# Sequential edits to a minibinder against an anti-sigma factor antagonist

The target is an anti-sigma factor antagonist from Acidimicrobiia; the sequence shown may be one domain of it.

Target sequence: MSCRGSPEVLGNITAQRRGSWVVVTASGELDLATVPALRSASNQALQLGDDQPRIAVNLTSVELIDSTCLGLLIGLRRKVKQRDGQLVVLTNERIDQILDATDTSSLFERSDTLPPFNDD

Starting binder sequence, 64 residues: PKLTKEEIKKKAEEIAEERKDKESPEEVIDALEELLDEYDVDEDDKQEVAYAAYILVVREKKNN

Predicted complex (target, then binder):
């Protein structure tokens, strides 16, 4: 099997370095069944990143996210901030509604576009 | 000292209940992290238990 760019494919969640950013991409429903995959992708993103990592979590194709998976994202955010990095979450309307309902929208820097991958 | 998952959950719920109306979510998460650092809580338990419990408490209060 050819591994170019060495993305981690864990179910439907991938982590791939793009320029100075690592992009974690998920789709569908993020719930207890996907916790191991999301945890593994988050850990891989931290390993793929620089000393001051820039991580983009692409949830634009995600339909649902539960509290456990949100907790994983909070943990990822904390680890990135501890290293003076940057975490951006790409959301859709449903994810925005969930973040508002759980009062977590202010914890995340949100965007509707991917970061420029050639900014180093 | 080590905490069971039930004790971690209870501490997270207590901090969320006490602080969520008075402090920003980031301040509450930071306070929870500082408390859990006093106990030997691994990162997986912080993420899957403590932060999840905080989120559920906040969600339940907004639904009331």
């Amino acid at each position: 099997m050819s591994c170019r760019g060495s993305p981690e494919v864990l179910g439907n969640i991938t982590a791939q370095r793009r320029g100075s950013w690592v992009v974690v991409t998920a789709s569908g429903e993020l719930d207890l069944a996907t916790v191991p995959a999301l945890r593994s992708a988050s850990n891989q993103a931290l390993q793929l990143g620089d000393d001051q990592p820039r991580i983009a979590v692409n949830l634009t194709s995600v339909e649902l996210i539960d509290s456990t998976c949100l907790g994983l994202l909070i943990g990822l955010r904390r680890k990135v901030k501890q290293r003076d990095g940057q975490l951006v979450v790409l959301t859709n309307e449903r994810i925005d509604q969930i973040l508002d309902a759980t009062d977590t929208s202010s914890l995340f820097e949100r965007s509707d576009t991917l970061p420029p991958f050639n900014d180093d | 000292p080590k905490l069971t998952k039930e004790e971690i959950k209870k501490k997270a719920e207590e901090i969320a209940e006490e602080r969520k109306d008075k402090e920003s979510p980031e301040e509450v998460i930071d306070a929870l992290e500082e408390l859990l650092d006093e106990y030997d809580v691994d990162e997986d338990d912080k993420q899957e238990v403590a932060y999840a419990a905080y989120i559920l408490v906040v969600r339940e209060k907004k639904n009331n």

Every structure described here, and every verdict on binding, comes from computation and not from experiment.

## 1. I29F/E43D

For I29F/E43D, the predicted target affinity is far lower than that of the incumbent, the best design to date and here the starting one, which therefore stays. In the incumbent, binder I29 on helix 2 lies against target I74, while binder E43, in the loop before helix 3, forms a salt bridge with target R78 and rests on K79. The variant's pose is too uncertain to show what replaces these contacts. Phenylalanine is bulkier than isoleucine and aspartate shorter than glutamate, so either change may fit poorly; the round cannot separate them.

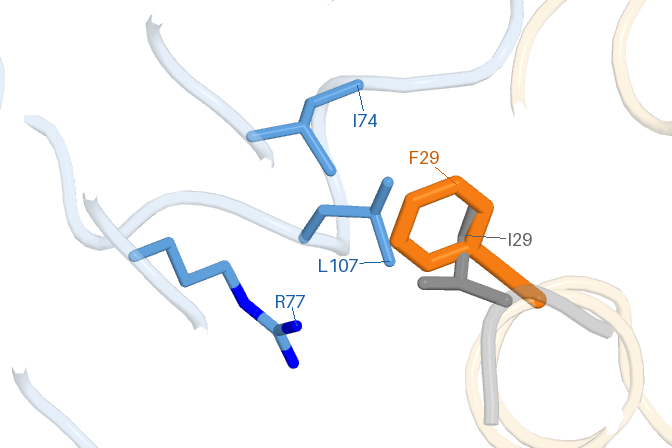
Close-up of I29F with target residues I74, R77 and L107; the old side chain is gray, the new one orange and the target blue. These views use one predicted model apiece and draw its polar contacts as dashes; some don't hold up in repeat predictions, and the text doesn't count them.

## 2. Y54R/R59L

According to the structural model, Y54R/R59L strongly decreases binding to the target, and the incumbent is kept. Both positions lie on binder helix 3. Y54 only grazes target D103, and R59 rests on target T102. The model gives no dependable placement for the variant, so its new contacts remain unknown. One possible reason is that R59L removes a positive charge from a region where the target carries the acidic residues D100 and D103, but the pair leaves each edit's share open.

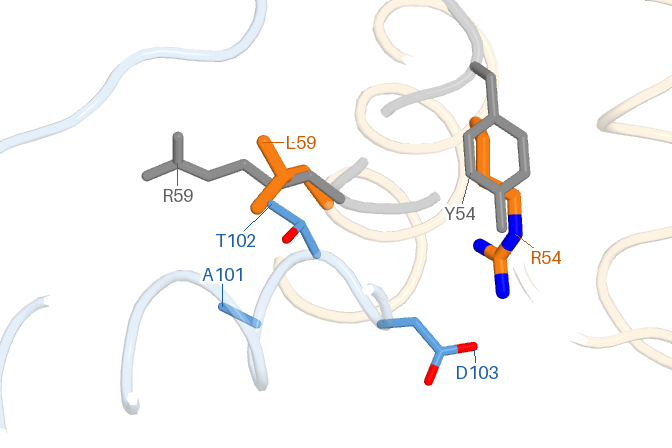
Close-up of Y54R and R59L, laid onto the earlier design's pose, with target residues A101, T102 and D103.

## 3. E33S

Assessed on its own, E33S yields a binder predicted to underperform the incumbent by a wide margin, so the starting design remains in place. Binder E33, on helix 2, lies along target R78 and pairs with it in a salt bridge. Serine is shorter and uncharged, and cannot form that salt bridge. Whether this loss accounts for the result is unclear, because the variant's complex is not modelled with enough confidence to read.

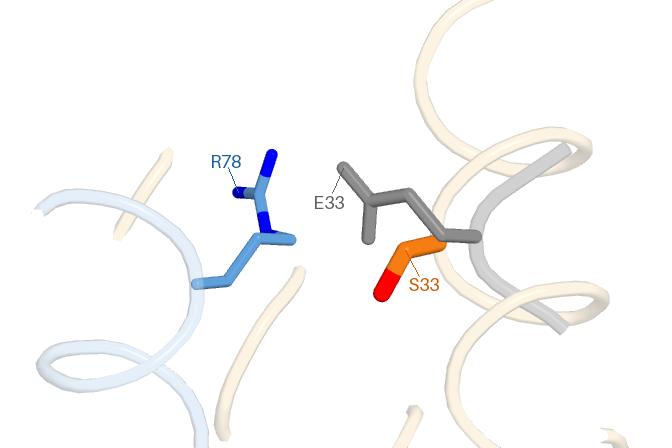
Close-up of E33S beside target residue R78.

## 4. I55R

Variant I55R has a far lower predicted affinity for the target than the incumbent, which is retained. Binder I55 sits on helix 3 and touches target S67, L70, I74 and T102. No reliable pose shows where the arginine goes. The likely difficulty is its charge: a long, positively charged side chain is a poor substitute for isoleucine beside the nonpolar L70 and I74.

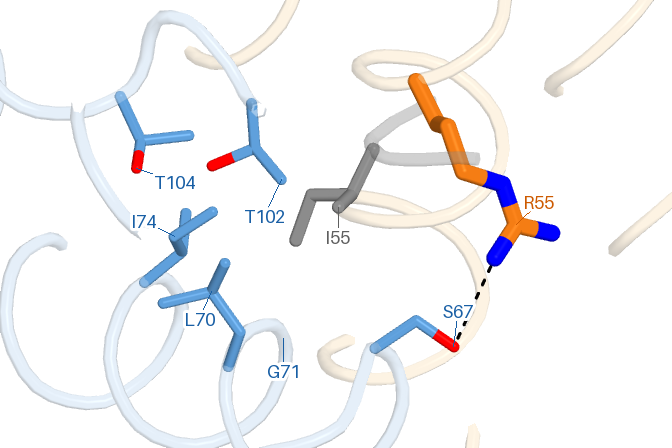
Close-up of I55R with target residues S67, L70, G71, I74, T102 and T104.

## 5. Q47R

According to the structural model, Q47R greatly weakens binding to the target, and the incumbent carries on unchanged. Binder Q47, on helix 3, rests against target L72 and G75. The model does not settle on a trustworthy arrangement for the arginine. A plausible reason is electrostatic: the target already presents R78 and K79 in this area, and arginine adds another positive charge where glutamine is neutral.

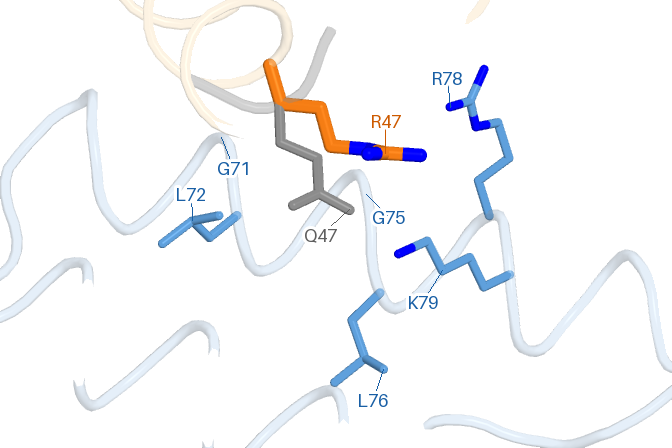
Close-up of Q47R with target residues G71, L72, G75, L76, R78 and K79.

## 6. E26G

With E26G, the binder is predicted to underperform the incumbent, plainly though not drastically, and the edit is dropped. Binder E26, on helix 2, forms salt bridges with target R77 and K81. Glycine has no side chain to do this and makes only slight contact with R77 and L107. Binder D30 picks up a salt bridge with K81, but apparently does not make up the difference. The result is consistent with a useful negative charge at position 26, facing two basic target residues.

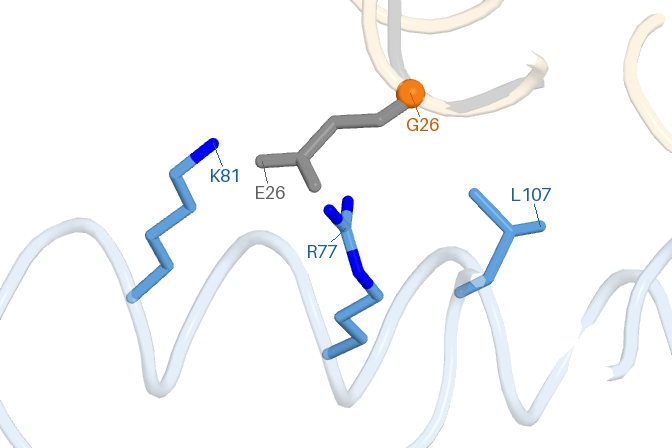
Close-up of E26G with target residues R77, K81 and L107.

## 7. L35M/L56D

For L35M/L56D, the predicted target affinity is higher than the incumbent's, and this variant becomes the new incumbent. Position 35, on binder helix 2, has no steady target contact before or after. On helix 3, L56 lies against target S67, whereas D56 forms a hydrogen bond with it. Binder Q47 also gains a hydrogen bond to target K79. Aspartate may suit the polar serine better than leucine does, although L35M enters at the same time and its contribution is not isolated.

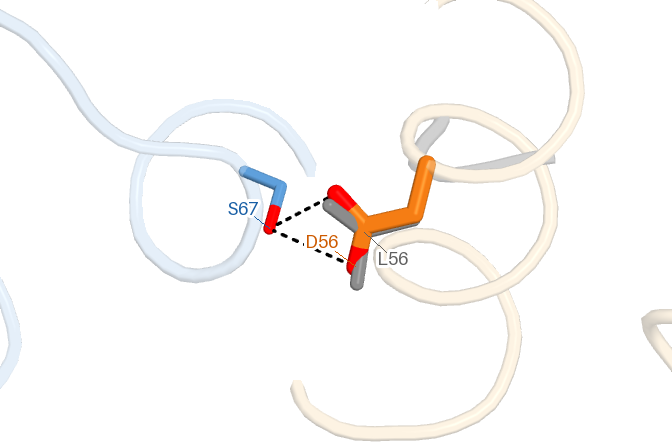
Close-up of L56D beside target residue S67.

## 8. E48L/I55N

According to the structural model, E48L/I55N sharply decreases binding to the target, leaving the incumbent in place. Both residues are on binder helix 3. E48 holds a salt bridge with target R39 and rests on T68 and L72; I55 covers S67, L70, I74 and T102. The variant's pose cannot be trusted, so neither new side chain can be located. Leucine cannot pair with the positive charge of R39, which may contribute, but the effect of I55N is not separable.

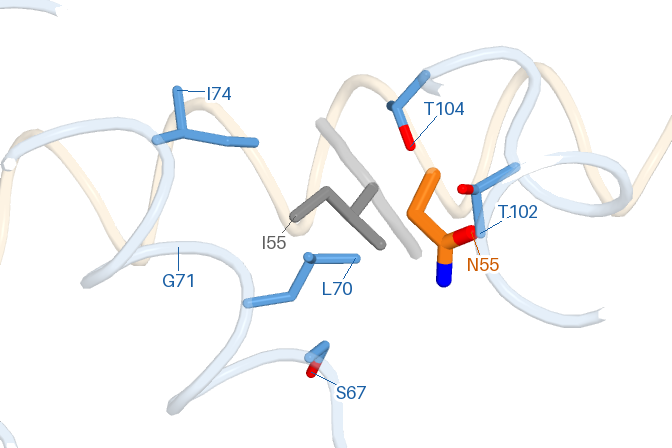
Close-up of I55N with target residues S67, L70, G71, I74, T102 and T104.

## 9. Y51D/A52G

Assessed together, Y51D/A52G gives a binder predicted to fall far behind the incumbent, which stands. On binder helix 3, Y51 lies over target G71, I74, G75 and R78 and hydrogen-bonds to R78; its neighbor A52 rests on S67. D51 makes only marginal contact with G71 and I74, and G52 has no steady contact at all. Nearby, binder I29 and D30 lose their contacts with R78, and Q47 its hydrogen bond to K79. A small, charged aspartate probably cannot replace the broad tyrosine ring against I74, though A52G may add to the loss.

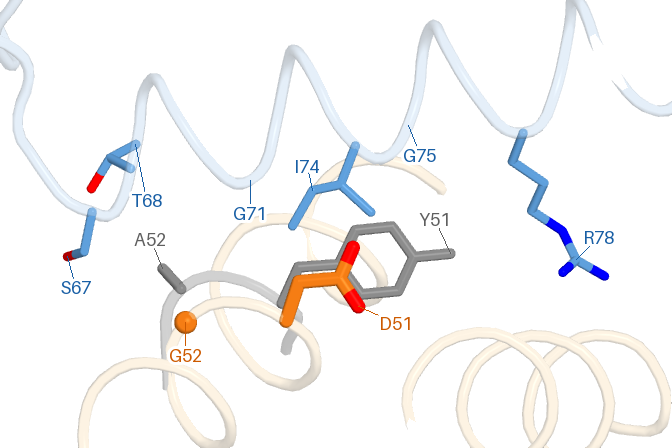
Close-up of Y51D and A52G with target residues S67, T68, G71, I74, G75 and R78.

## 10. P25M/Q47I

Variant P25M/Q47I shows a far lower predicted target affinity than the incumbent, which is kept. At binder position 25, on helix 2, proline touches target L107, and methionine reaches D103, T104 and L107. On helix 3, Q47 rests on L72 and G75 and hydrogen-bonds to K79; I47 retains only L72. Binder E48 also loses its contact with L72, and Y51 its contact with R78. The extra contacts of M25 do not rescue the design. Losing the polar group that engages K79 may matter, but the two edits are not tested apart.

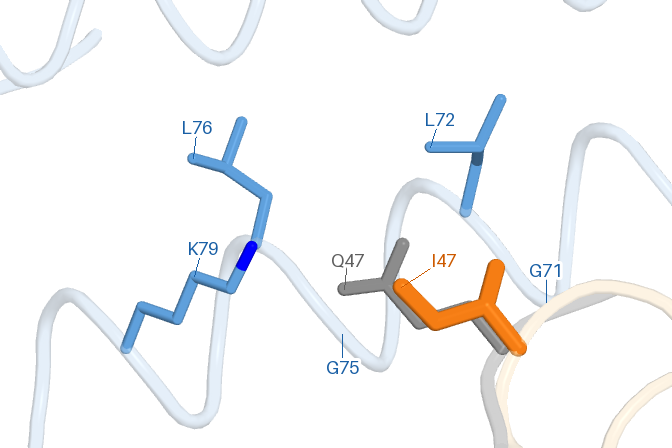
Close-up of Q47I with target residues G71, L72, G75, L76 and K79.

## 11. D21P

According to the structural model, D21P decreases binding to the target, and the incumbent remains. Binder D21 lies in the loop before helix 2 and has no steady target contact, nor does the proline. The changes appear elsewhere: binder Q47 loses its hydrogen bond to target K79, and Y51 its contact with R78. Proline restricts the backbone, so an indirect effect is possible, but the contacts do not establish one.

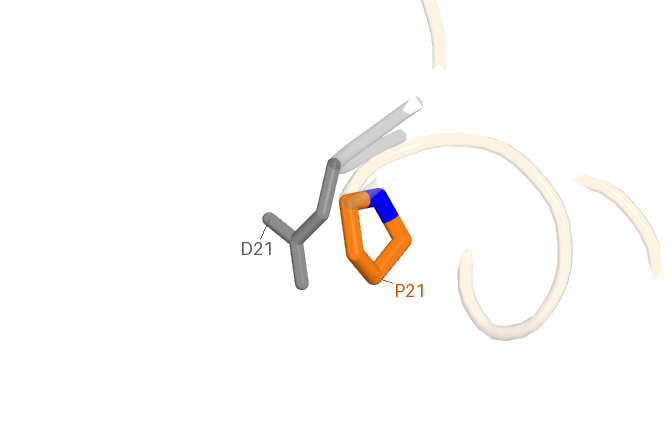
Close-up of D21P, where no target residue is close enough to be drawn.

## 12. E33Y

With E33Y, the binder is predicted to underperform the incumbent by a large margin, and the edit is not carried forward. In the current incumbent, binder E33 rests on target R78 without the salt bridge seen in the starting design. Y33 still rests on R78, yet binder I29 loses its own contact with that arginine and Q47 its hydrogen bond to K79. The bulk of tyrosine may disturb these neighbors.

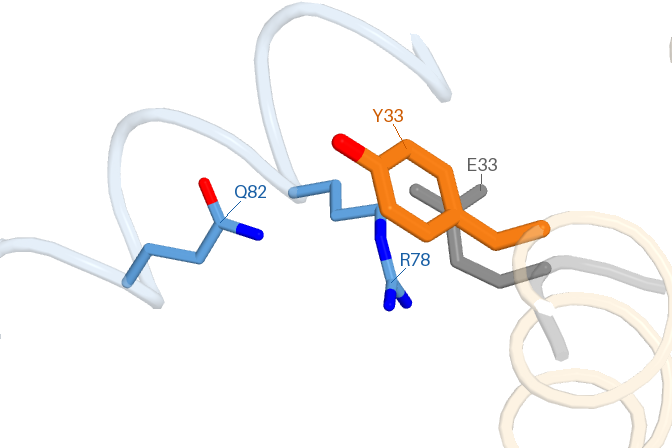
Close-up of E33Y with target residues R78 and Q82.

## 13. E33G/Y51I

For E33G/Y51I, the predicted target affinity is similar to the incumbent's, so the incumbent is retained. G33, on binder helix 2, has no steady target contact, where E33 rests on R78. On helix 3, I51 keeps target G71 and I74 but gives up G75 and both the contact and the hydrogen bond with R78. Isoleucine remains nonpolar against I74, which may soften the loss of the tyrosine. Because the edits come as a pair, opposing effects could also cancel.

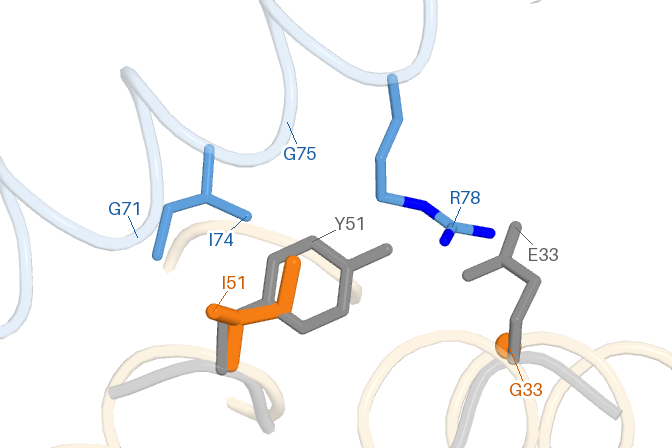
Close-up of E33G and Y51I with target residues G71, I74, G75 and R78.

## 14. E33S

According to the structural model, E33S increases binding to the target, and the variant becomes the incumbent. This is the edit of round 3, now made in a binder that carries M35 and D56. E33 rests on target R78; S33 forms a hydrogen bond with it. A small polar side chain may suit this spot, but only in the right background: the same serine is predicted to be far worse in the starting design, and the contacts do not explain the reversal.

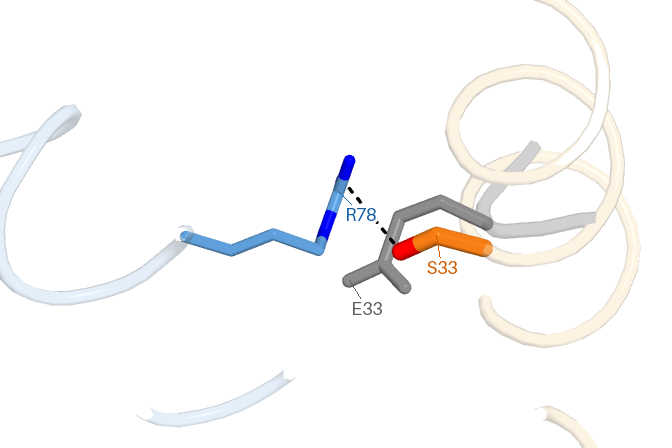
Close-up of E33S beside target residue R78.

## 15. D45E/I55T

Assessed as a pair, D45E/I55T gives a binder predicted to outperform the incumbent, and it takes over that role. Both positions are on binder helix 3. D45 has no steady target contact, whereas E45 forms a salt bridge with target R39. T55 keeps L70 and T102 but loses I55's contacts with S67 and I74. On helix 2, the salt bridge to R78 passes from binder D30 to D37. The new charge pairing with R39 is a likely benefit, but the round does not show whether I55T helps or is merely tolerated.

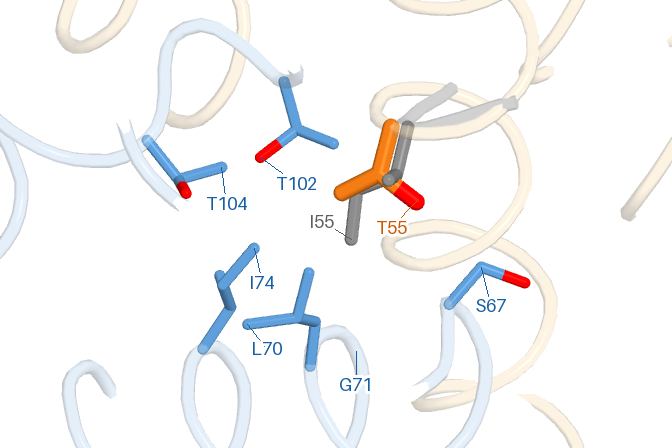
Close-up of I55T with target residues S67, L70, G71, I74, T102 and T104.

## 16. R59L

Variant R59L has a far lower predicted target affinity than the incumbent, which stays. Binder R59, on helix 3, only brushes target A101 and T102, while L59 rests firmly on both. More contact therefore accompanies a much worse prediction. As in round 2, a positive charge is lost near target D100 and D103, which may matter more than the added nonpolar contact. The helix 2 contacts also shift, with the salt bridge to R78 returning from binder D37 to D30.

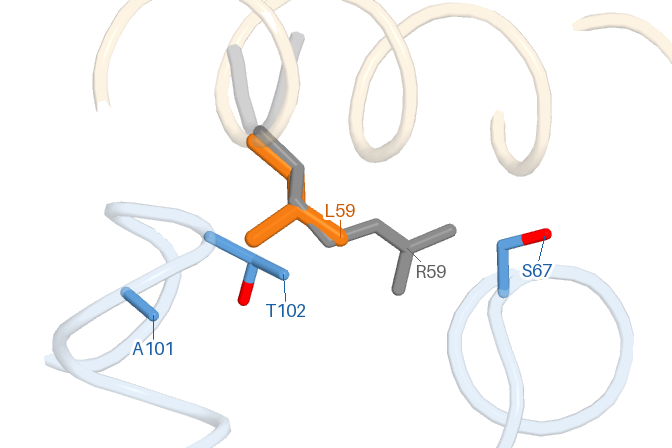
Close-up of R59L with target residues S67, A101 and T102.

## 17. E13V/T55V

According to the structural model, E13V/T55V decreases binding to the target, and the incumbent is kept. Position 13, on binder helix 1, has no steady target contact in either form. On helix 3, T55 touches target L70 and T102, and V55 adds S67. On helix 2, binder P25 exchanges D103 for L107, I29 loses L107 and S33 loses its contact with R78. Valine replaces threonine's polar hydroxyl with a nonpolar group, but the contacts do not show whether this, or E13V, causes the decline.

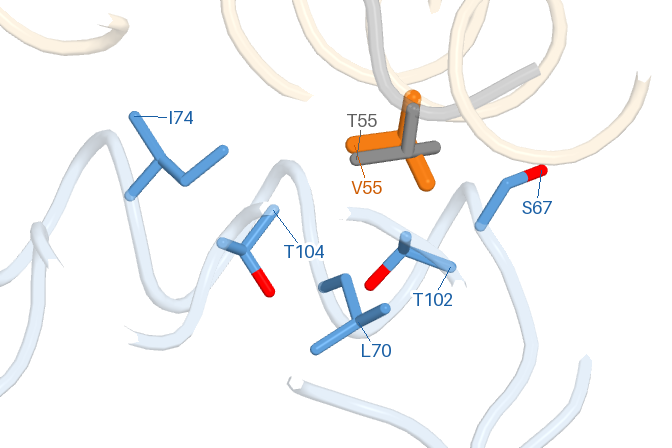
Close-up of T55V with target residues S67, L70, I74, T102 and T104.

## The final design

The best design overall is the incumbent from round 15, which carries E33S, L35M, D45E, I55T and L56D. It is predicted to bind far better than the starting design, in a confidently modelled pose.

Final binder sequence: PKLTKEEIKKKAEEIAEERKDKESPEEVIDALSEMLDEYDVDEDEKQEVAYAAYTDVVREKKNN

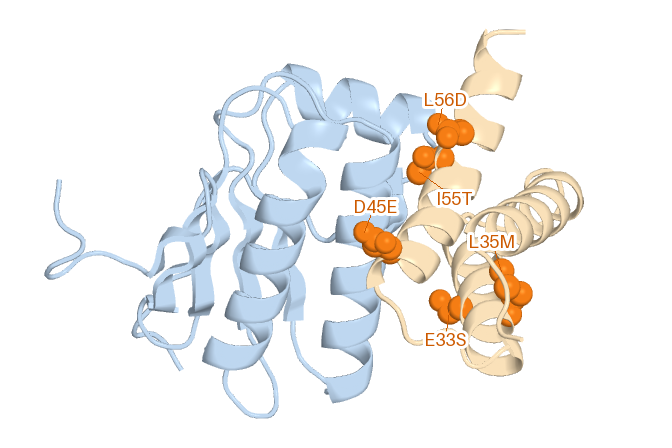
The whole final complex, with the target pale blue, the binder pale orange and the side chains that differ from the start shown as orange spheres.

## What this target wants from a binder

The predictions favor a binder whose helices 2 and 3 match a surface that is basic at one end, nonpolar in the middle and acidic at the other.

Toward the basic residues, acidic side chains are favored. In the final model, binder E45 and E48 pair with target R39, D44 with K79 and D37 with R78. E26G alone is unfavorable, although E26 makes no listed contact in the final model. Position 47 favors neutral, polar glutamine: arginine alone is far worse, as is isoleucine when paired with P25M. Position 33 favors small serine in the later background but not in the original one, and tyrosine is poor there.

In the middle, position 51 needs a sizeable nonpolar surface against I74. Tyrosine provides it, isoleucine is tolerated alongside E33G, and aspartate fails alongside A52G. Position 55 accepts threonine together with D45E, while arginine is clearly unfavorable; asparagine and valine also do badly, but only in pairs. Aspartate at 56 is a promising partner for S67, with the caveat that it arrives with L35M.

Near D100 and D103, basic side chains are favored. R59 should stay, since leucine is far worse even as a single edit, and K62, never varied here, contacts D100, A101 and D103.

The main things to avoid are positive charge at 47 or 55, the loss of R59, and proline at 21, which is unfavorable even without touching the target. Added contact alone is a poor guide: L59, M25 and V55 all gain some in variants that are predicted to be worse.